# A minibinder for a bacterial HTH LytTR-type domain-containing protein

Target sequence: MARLLAPASTAPAAPPLRWIRASSGELTHQVPVDQVLYFQADDKYTVVRTAQAEHLIRTPILELAAQLDPQQFQQVHRSTLVNLAALAGTRRDEASRLWLRLHGVAQELPVSRAYVHLFRAM

Starting design, a 65-residue minibinder: DDDDDFDRYMRYDRFRRIVRDGRFLKYEGDAFYFRLRDGTIRPVRISRREFRRYFPREYRRVFRQ

The two are predicted to dock like this:
Amino acid sequence: MARLLAPASTAPAAPPLRWIRASSGELTHQVPVDQVLYFQADDKYTVVRTAQAEHLIRTPILELAAQLDPQQFQQVHRSTLVNLAALAGTRRDEASRLWLRLHGVAQELPVSRAYVHLFRAM
Amino acid sequence: DDDDDFDRYMRYDRFRRIVRDGRFLKYEGDAFYFRLRDGTIRPVRISRREFRRYFPREYRRVFRQ
């Protein structure tokens, strides 16, 4: 019997994370995913940025990308996932590098060349 | 490569901002918490030796018994 007659037995993916749990010793902060403006790798930790604070977690960017809603969070750099709802605009510099501007955050985030196509003008 | 340059810049920039602009708040859960000039609270996992080097007054406040 050909395997084409049996459908793939792939279970549905788990629902996207709704909370980020950021532990610091005995304390655990439960951060609603919707409050996260971006995630950014920093050495052995991932920075979780909200409007007024940063938290540290050990989950790598790639693993986070797999657990977050891809319509809500977009990887824009090997080290960076951005909440698309926080996106205020884009800017190109003199070298044609693409930068993201976010609501409530003064620091712009660079877009690596692998992801520039996601922000092409229509 | 812009990606490698960005990673190097971000590591440097995060620490530079803490040293230049950070106001130490507390030591909690093996992280040192700072408030930056824009009001952002930033936790940093550095060694106690590194903390003492850049924040000696604050080090004595936290670790002097």

The site is mostly strands and adjoining loops. The binder's first helix lies across target Asp42, His77, Arg78 and Pro110, while its third strand runs alongside target Gln52 to Leu56. All structures and binding effects here are computed, and none has been tested experimentally.

Each mutant is made from the incumbent, the best design so far, and compared with it. Mutated residues are always the binder's, and the partners they touch are the target's.

## The third strand and the helix beside it

The first mutant has valine in place of Ile41, whose backbone pairs with target Gln52 and Glu54, and lysine in place of Arg45, a loop residue lying against target Tyr45 and Leu56, near the like-charged Arg58. With both in place, the binder is predicted to underperform the incumbent. No reliable bound arrangement emerges, and although both changes are conservative, either could be responsible.

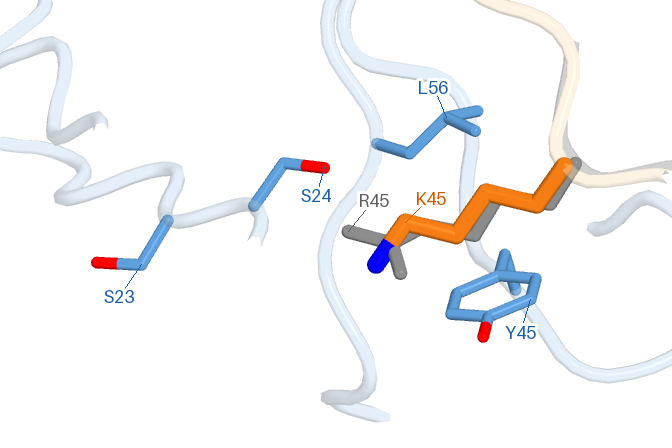
Lysine in place of Arg45 near target Tyr45 and Leu56, with the old side chain gray, the new one orange and target residues blue. Dashes in these pictures mark polar contacts in a single prediction; some don't hold up in repeat predictions, and the text doesn't count them.

Next, glutamine replaces Arg14, a helix residue salt-bridged to target Asp42 and Glu54, and serine replaces Arg45. This variant is expected to bind far worse. Its placement is uncertain. Glutamine cannot form salt bridges and serine offers little packing surface, so both may contribute.

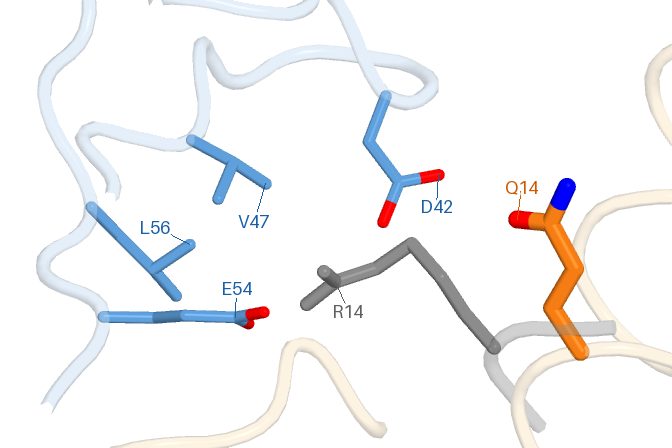
Glutamine in place of Arg14, laid onto the earlier design's pose, with target Asp42, Val47, Glu54 and Leu56.

Another mutant puts tyrosine in place of Phe6, which rests on target His77 and Pro110, and phenylalanine in place of Thr40, which hydrogen-bonds to Arg49 and touches Ala53. Together they make the binder's predicted binding worse. Without a dependable structure, the added hydroxyl and the added ring cannot be judged separately.

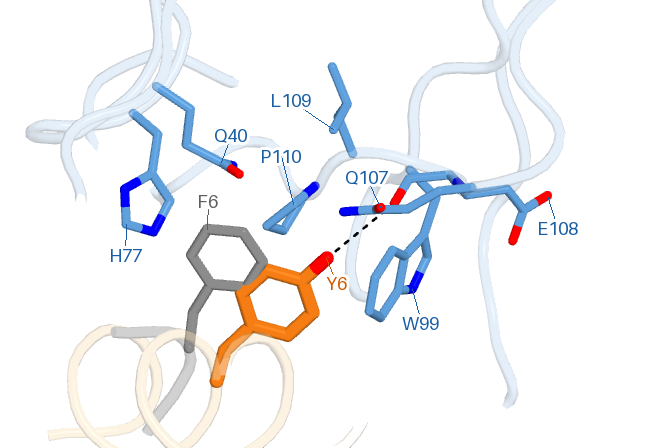
Tyrosine in place of Phe6, near target Gln40, His77, Leu109 and Pro110.

Alanine goes in place of Pro43, which sits against target Glu54, His55 and Leu56. This renders the binder less potent in the prediction. The docking becomes uncertain, perhaps because proline's ring both supplies contact and restrains the backbone.

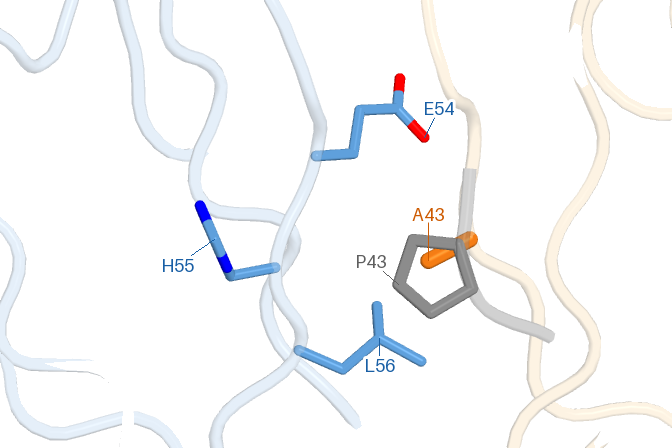
Alanine in place of Pro43, beside target Glu54, His55 and Leu56.

Lysine in place of Arg14 keeps a positive charge facing target Asp42 and Glu54. The mutant is predicted to fall far short of the incumbent, and no convincing complex forms. Charge alone seems insufficient: arginine's broad guanidinium group can probably span both carboxylates in a way that neither lysine nor glutamine can.

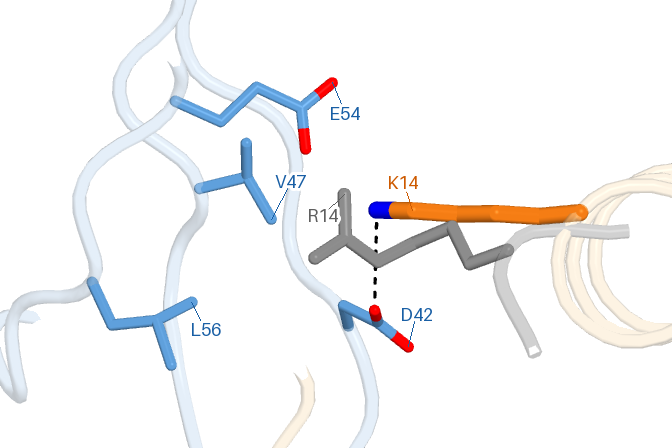
Lysine in place of Arg14, with target Asp42, Val47, Glu54 and Leu56.

## The helix face and the strand edge

Lysine also goes in place of Arg17, which only grazes target Gln107. This variant is expected to bind better, and it becomes the incumbent. Lys17 hydrogen-bonds to Gln107, while binder Arg11 gains a salt bridge to target Asp42 and binder Thr40 settles against target Arg49. The benefit may come partly from a small adjustment of the whole interface.

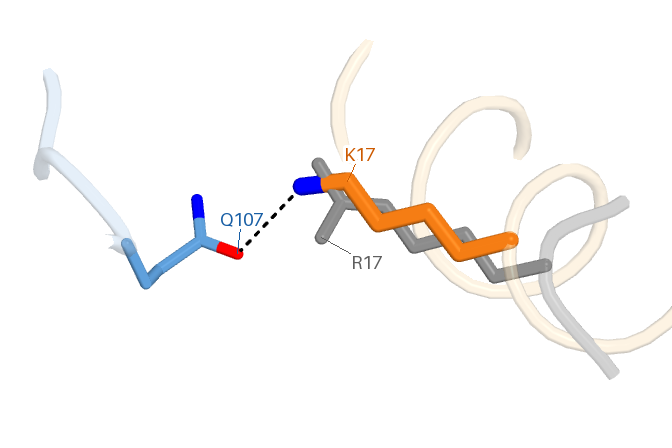
Lysine in place of Arg17, next to target Gln107.

Tyrosine in place of Asp3 changes a residue lying against target His77 and Arg78. Predicted binding is worse. The ring touches Arg78 but no longer His77, and binder Thr40 loses its packing against target Arg49. A small acid probably suits this basic patch better.

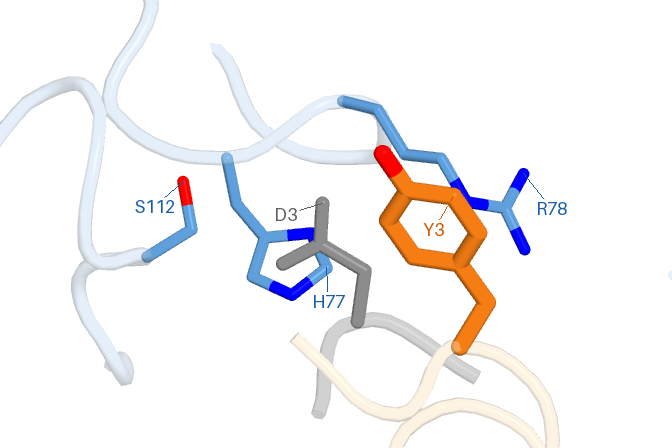
Tyrosine in place of Asp3, with target His77, Arg78 and Ser112.

Histidine replaces Arg42, which lies along target Glu54 and salt-bridges to it, though close to the positive Arg49. This renders the binder far less potent in the model. Its position is no longer well defined. Histidine is shorter and mostly neutral, so losing the hold on Glu54 likely outweighs any relief from repulsion.

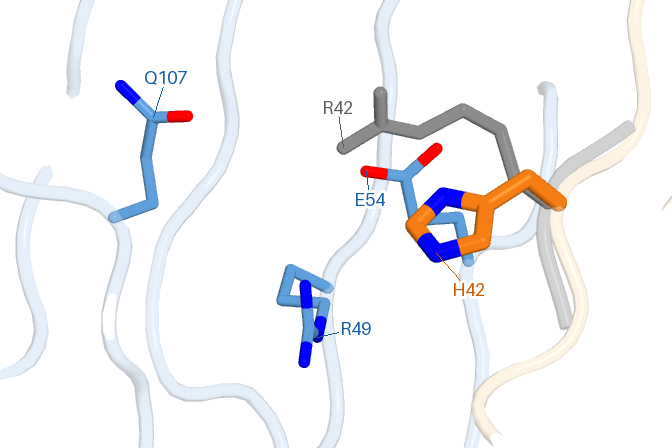
Histidine in place of Arg42, with target Arg49, Glu54 and Gln107.

Valine in place of Arg11 alters the residue that now salt-bridges to target Asp42. The binder is predicted to underperform the incumbent. Valine scarcely reaches Asp42, and the lost charge pair is the likely cost.

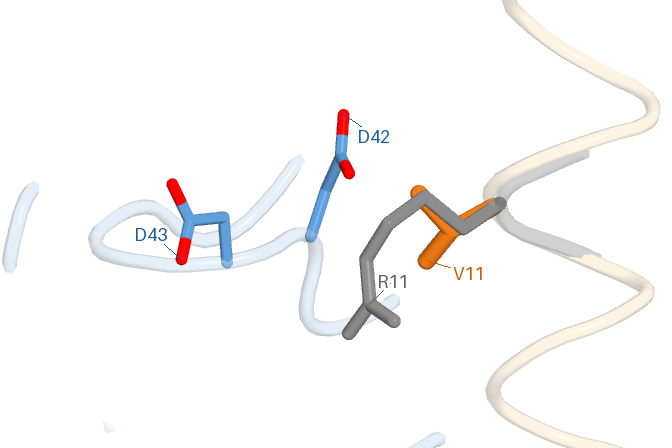
Valine in place of Arg11, near target Asp42 and Asp43.

Leucine goes in place of Thr40, which hydrogen-bonds to target Arg49 and touches both it and Ala53. This variant is expected to bind better and takes over as incumbent. Leu40 lies against target Arg49, Gln52, Ala53 and Glu54, suggesting that covering their nonpolar portions is worth more than the hydrogen bond. Binder Glu28 also gains a hydrogen bond and packing with target Ser24, and binder Arg42 no longer crowds target Arg49.

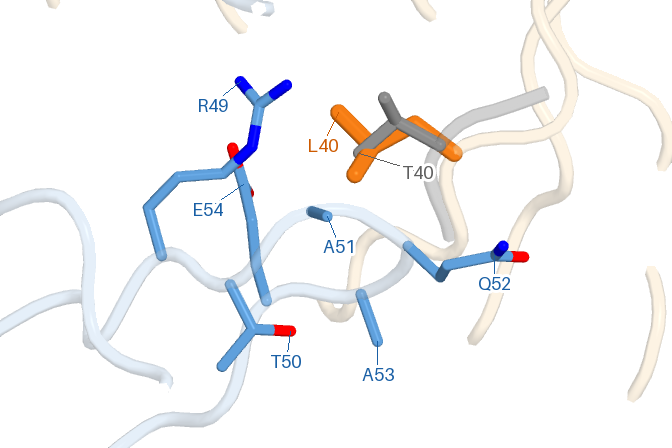
Leucine in place of Thr40, among target Arg49, Gln52, Ala53 and Glu54.

Serine replaces Ile41, which pairs with the backbone of target Gln52 and Glu54 and touches Ala53. The mutation makes predicted binding far worse, leaving no trustworthy bound structure. Serine has the same backbone groups, so isoleucine's bulk and preference for strands probably keep the pairing in place. That would also fit the earlier mutant containing the smaller valine.

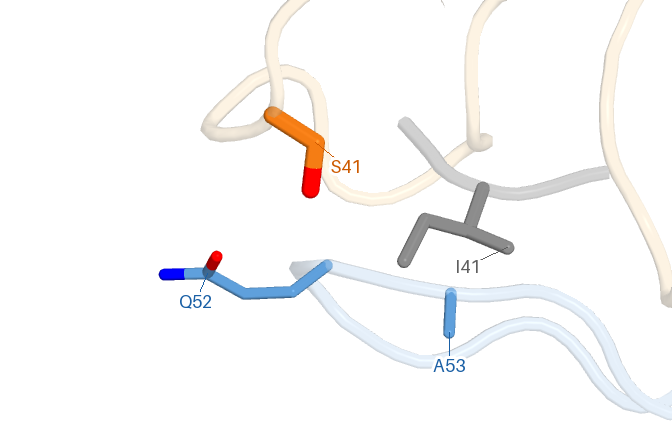
Serine in place of Ile41, laid onto the earlier design's pose, with target Gln52 and Ala53.

## The amino-terminal turns of the helix

Glutamine replaces Asp7, which salt-bridges to target Arg78 and hydrogen-bonds to Ser79, and serine replaces Asp13, which brushes Gln107. The pair renders the binder less potent by prediction. Gln7 keeps the Ser79 bond and touches Ala41 but loses the salt bridge, while Ser13 makes no lasting contact. The missing charge at position 7 is a plausible cause, though it is not isolated.

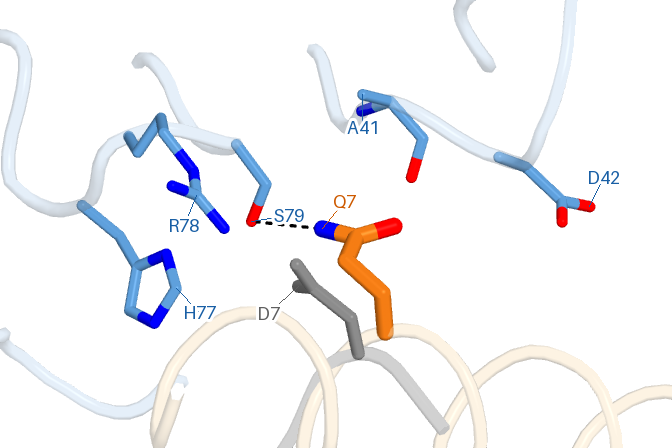
Glutamine in place of Asp7, with target Ala41, Arg78 and Ser79.

The next mutant has glutamine in place of Asp2, now only loosely touching target Arg97 and Arg113, and alanine in place of Gly29, a loop residue skimming Ser24 and Gly25. It is predicted to underperform the incumbent by a wide margin. Gln2 grazes Arg113 and Ala29 presses on Ser24. Binder Phe6 and Met10 pick up target Arg97 and Pro110 respectively, but hydrogen bonds from binder Asp3 to target His77 and binder Glu28 to target Ser24 disappear. The binder may have shifted, though these changes do not clearly explain so large a drop.

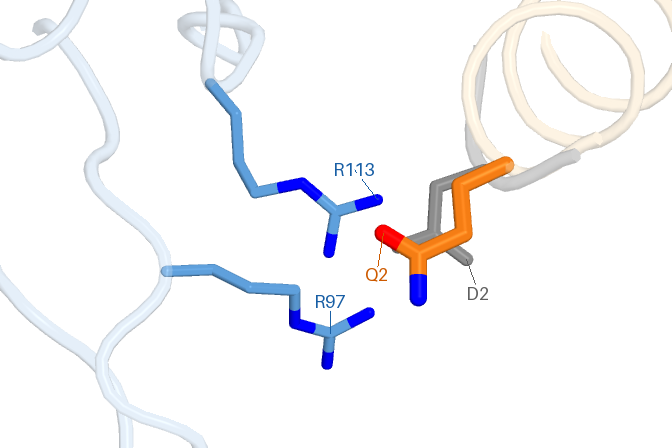
Glutamine in place of Asp2, near target Arg97 and Arg113.

Tryptophan replaces Phe6, which rests on target His77 and Pro110, and phenylalanine replaces Met10, which touches Gln107. This variant is expected to bind better and becomes the incumbent. Trp6 keeps the old contacts, adds Gln40, Gln107 and Leu109, and hydrogen-bonds to Gln40. Phe10 lies against Gln40, Asp42 and Val47, and binder Arg14 now touches target Val47 too. The rings seem to fill the space between helix and target more fully, but neither can take the credit alone.

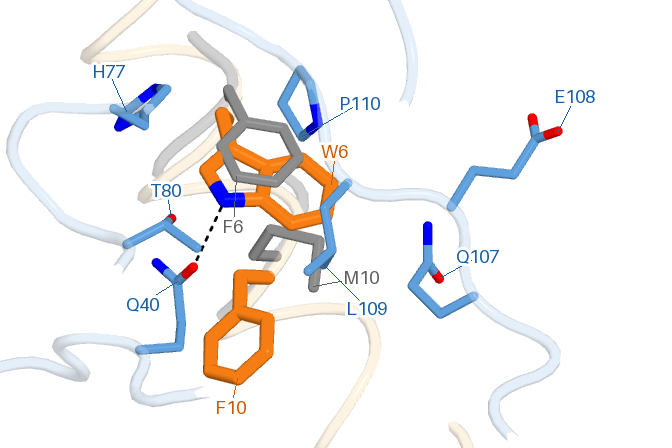
Tryptophan in place of Phe6 and phenylalanine in place of Met10, with target Gln40, His77, Gln107, Leu109 and Pro110.

## The strands and the helix tip

Methionine goes in place of Arg42, the salt-bridge partner of target Glu54. It makes the modeled binding worse. Met42 still lies along Glu54 but cannot pair with its charge, and binder Arg14 loses contact with target Val47. Together with the histidine mutant, this suggests that the position needs both length and positive charge.

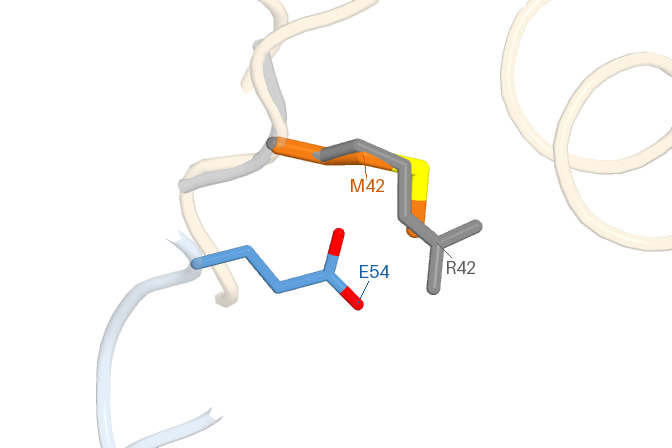
Methionine in place of Arg42, beside target Glu54.

Lysine in place of Glu28 reverses the charge of a first-strand residue that touches and hydrogen-bonds to target Ser24. The binder is rendered less potent in the prediction. Lys28 meets Leu27 instead, which apparently does not make up for losing Ser24.

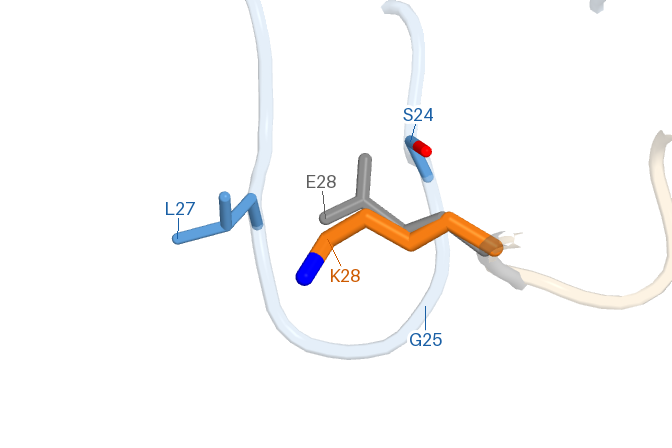
Lysine in place of Glu28, with target Ser24, Gly25 and Leu27.

Tyrosine in place of Asp3, which touches target His77 and Arg78, is combined with alanine in place of Pro43, which touches Glu54, His55 and Leu56. With both present, the binder is predicted to underperform the incumbent. Tyr3 leaves Arg78 but contacts His77, Arg97, Pro110, Val111 and Ser112, hydrogen-bonding to the Val111 backbone. Ala43 gains a backbone hydrogen bond to Glu54 but loses His55. Binder Arg11, Arg14 and Leu40 lose packing with target Asp43, Val47 and Glu54 respectively, so the local gains may come at the expense of the overall fit.

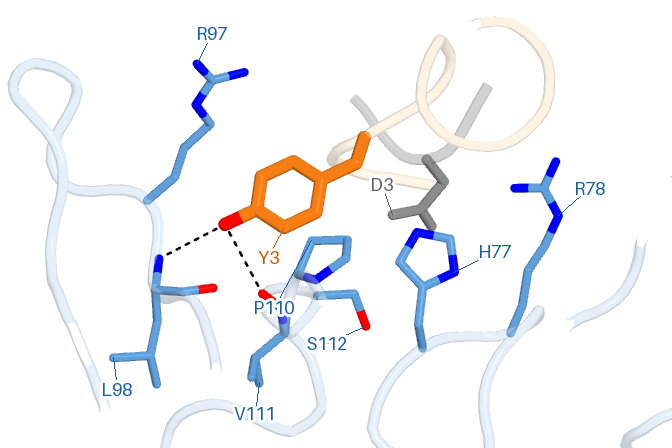
Tyrosine in place of Asp3, with target His77, Arg97, Pro110, Val111 and Ser112.

## The whole interface

The best design carries Trp6, Phe10, Lys17 and Leu40. It is predicted to bind far better than the start, and its interface is modeled with confidence.

Final sequence: DDDDDWDRYFRYDRFRKIVRDGRFLKYEGDAFYFRLRDGLIRPVRISRREFRRYFPREYRRVFRQ

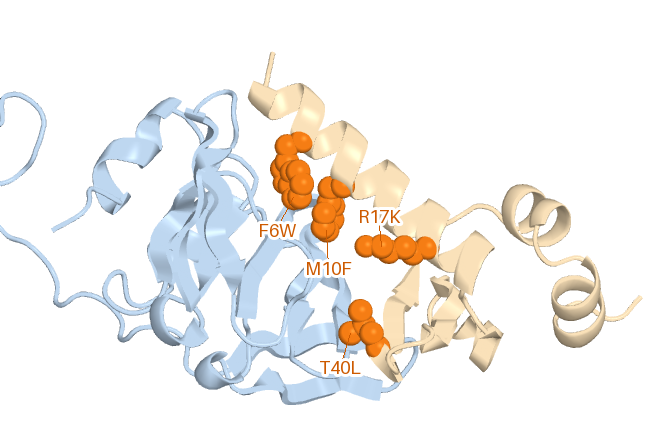
The final complex, with the target pale blue, the binder pale orange and side chains that differ from the start as orange spheres.

On the binder's helix, the predictions favor tryptophan at 6 and phenylalanine at 10, taken together, covering the target surface around Gln40, Val47, His77 and Pro110. Matched charges flank them: aspartates at 3, 4 and 7 face target Arg78, Arg11 meets target Asp42, and Arg14 bridges target Asp42 and Glu54. Lysine is preferred at 17, although it is not among the final design's main contacts.

On the binder's third strand, they favor leucine at 40, isoleucine at 41 for backbone pairing, arginine at 42 for target Glu54, and proline at 43. Binder Arg45 lies against target Tyr45 and Leu56, though it is never changed alone, and binder Glu28 and Tyr33 hydrogen-bond to target Ser24.

The predictions argue against removing these salt bridges, substituting even lysine at 14, shrinking 41 or 43, reversing the charge at 28, or placing tyrosine at 3. Added bulk appears most useful where it extends the packing while leaving the charge pairs and strand pairing intact.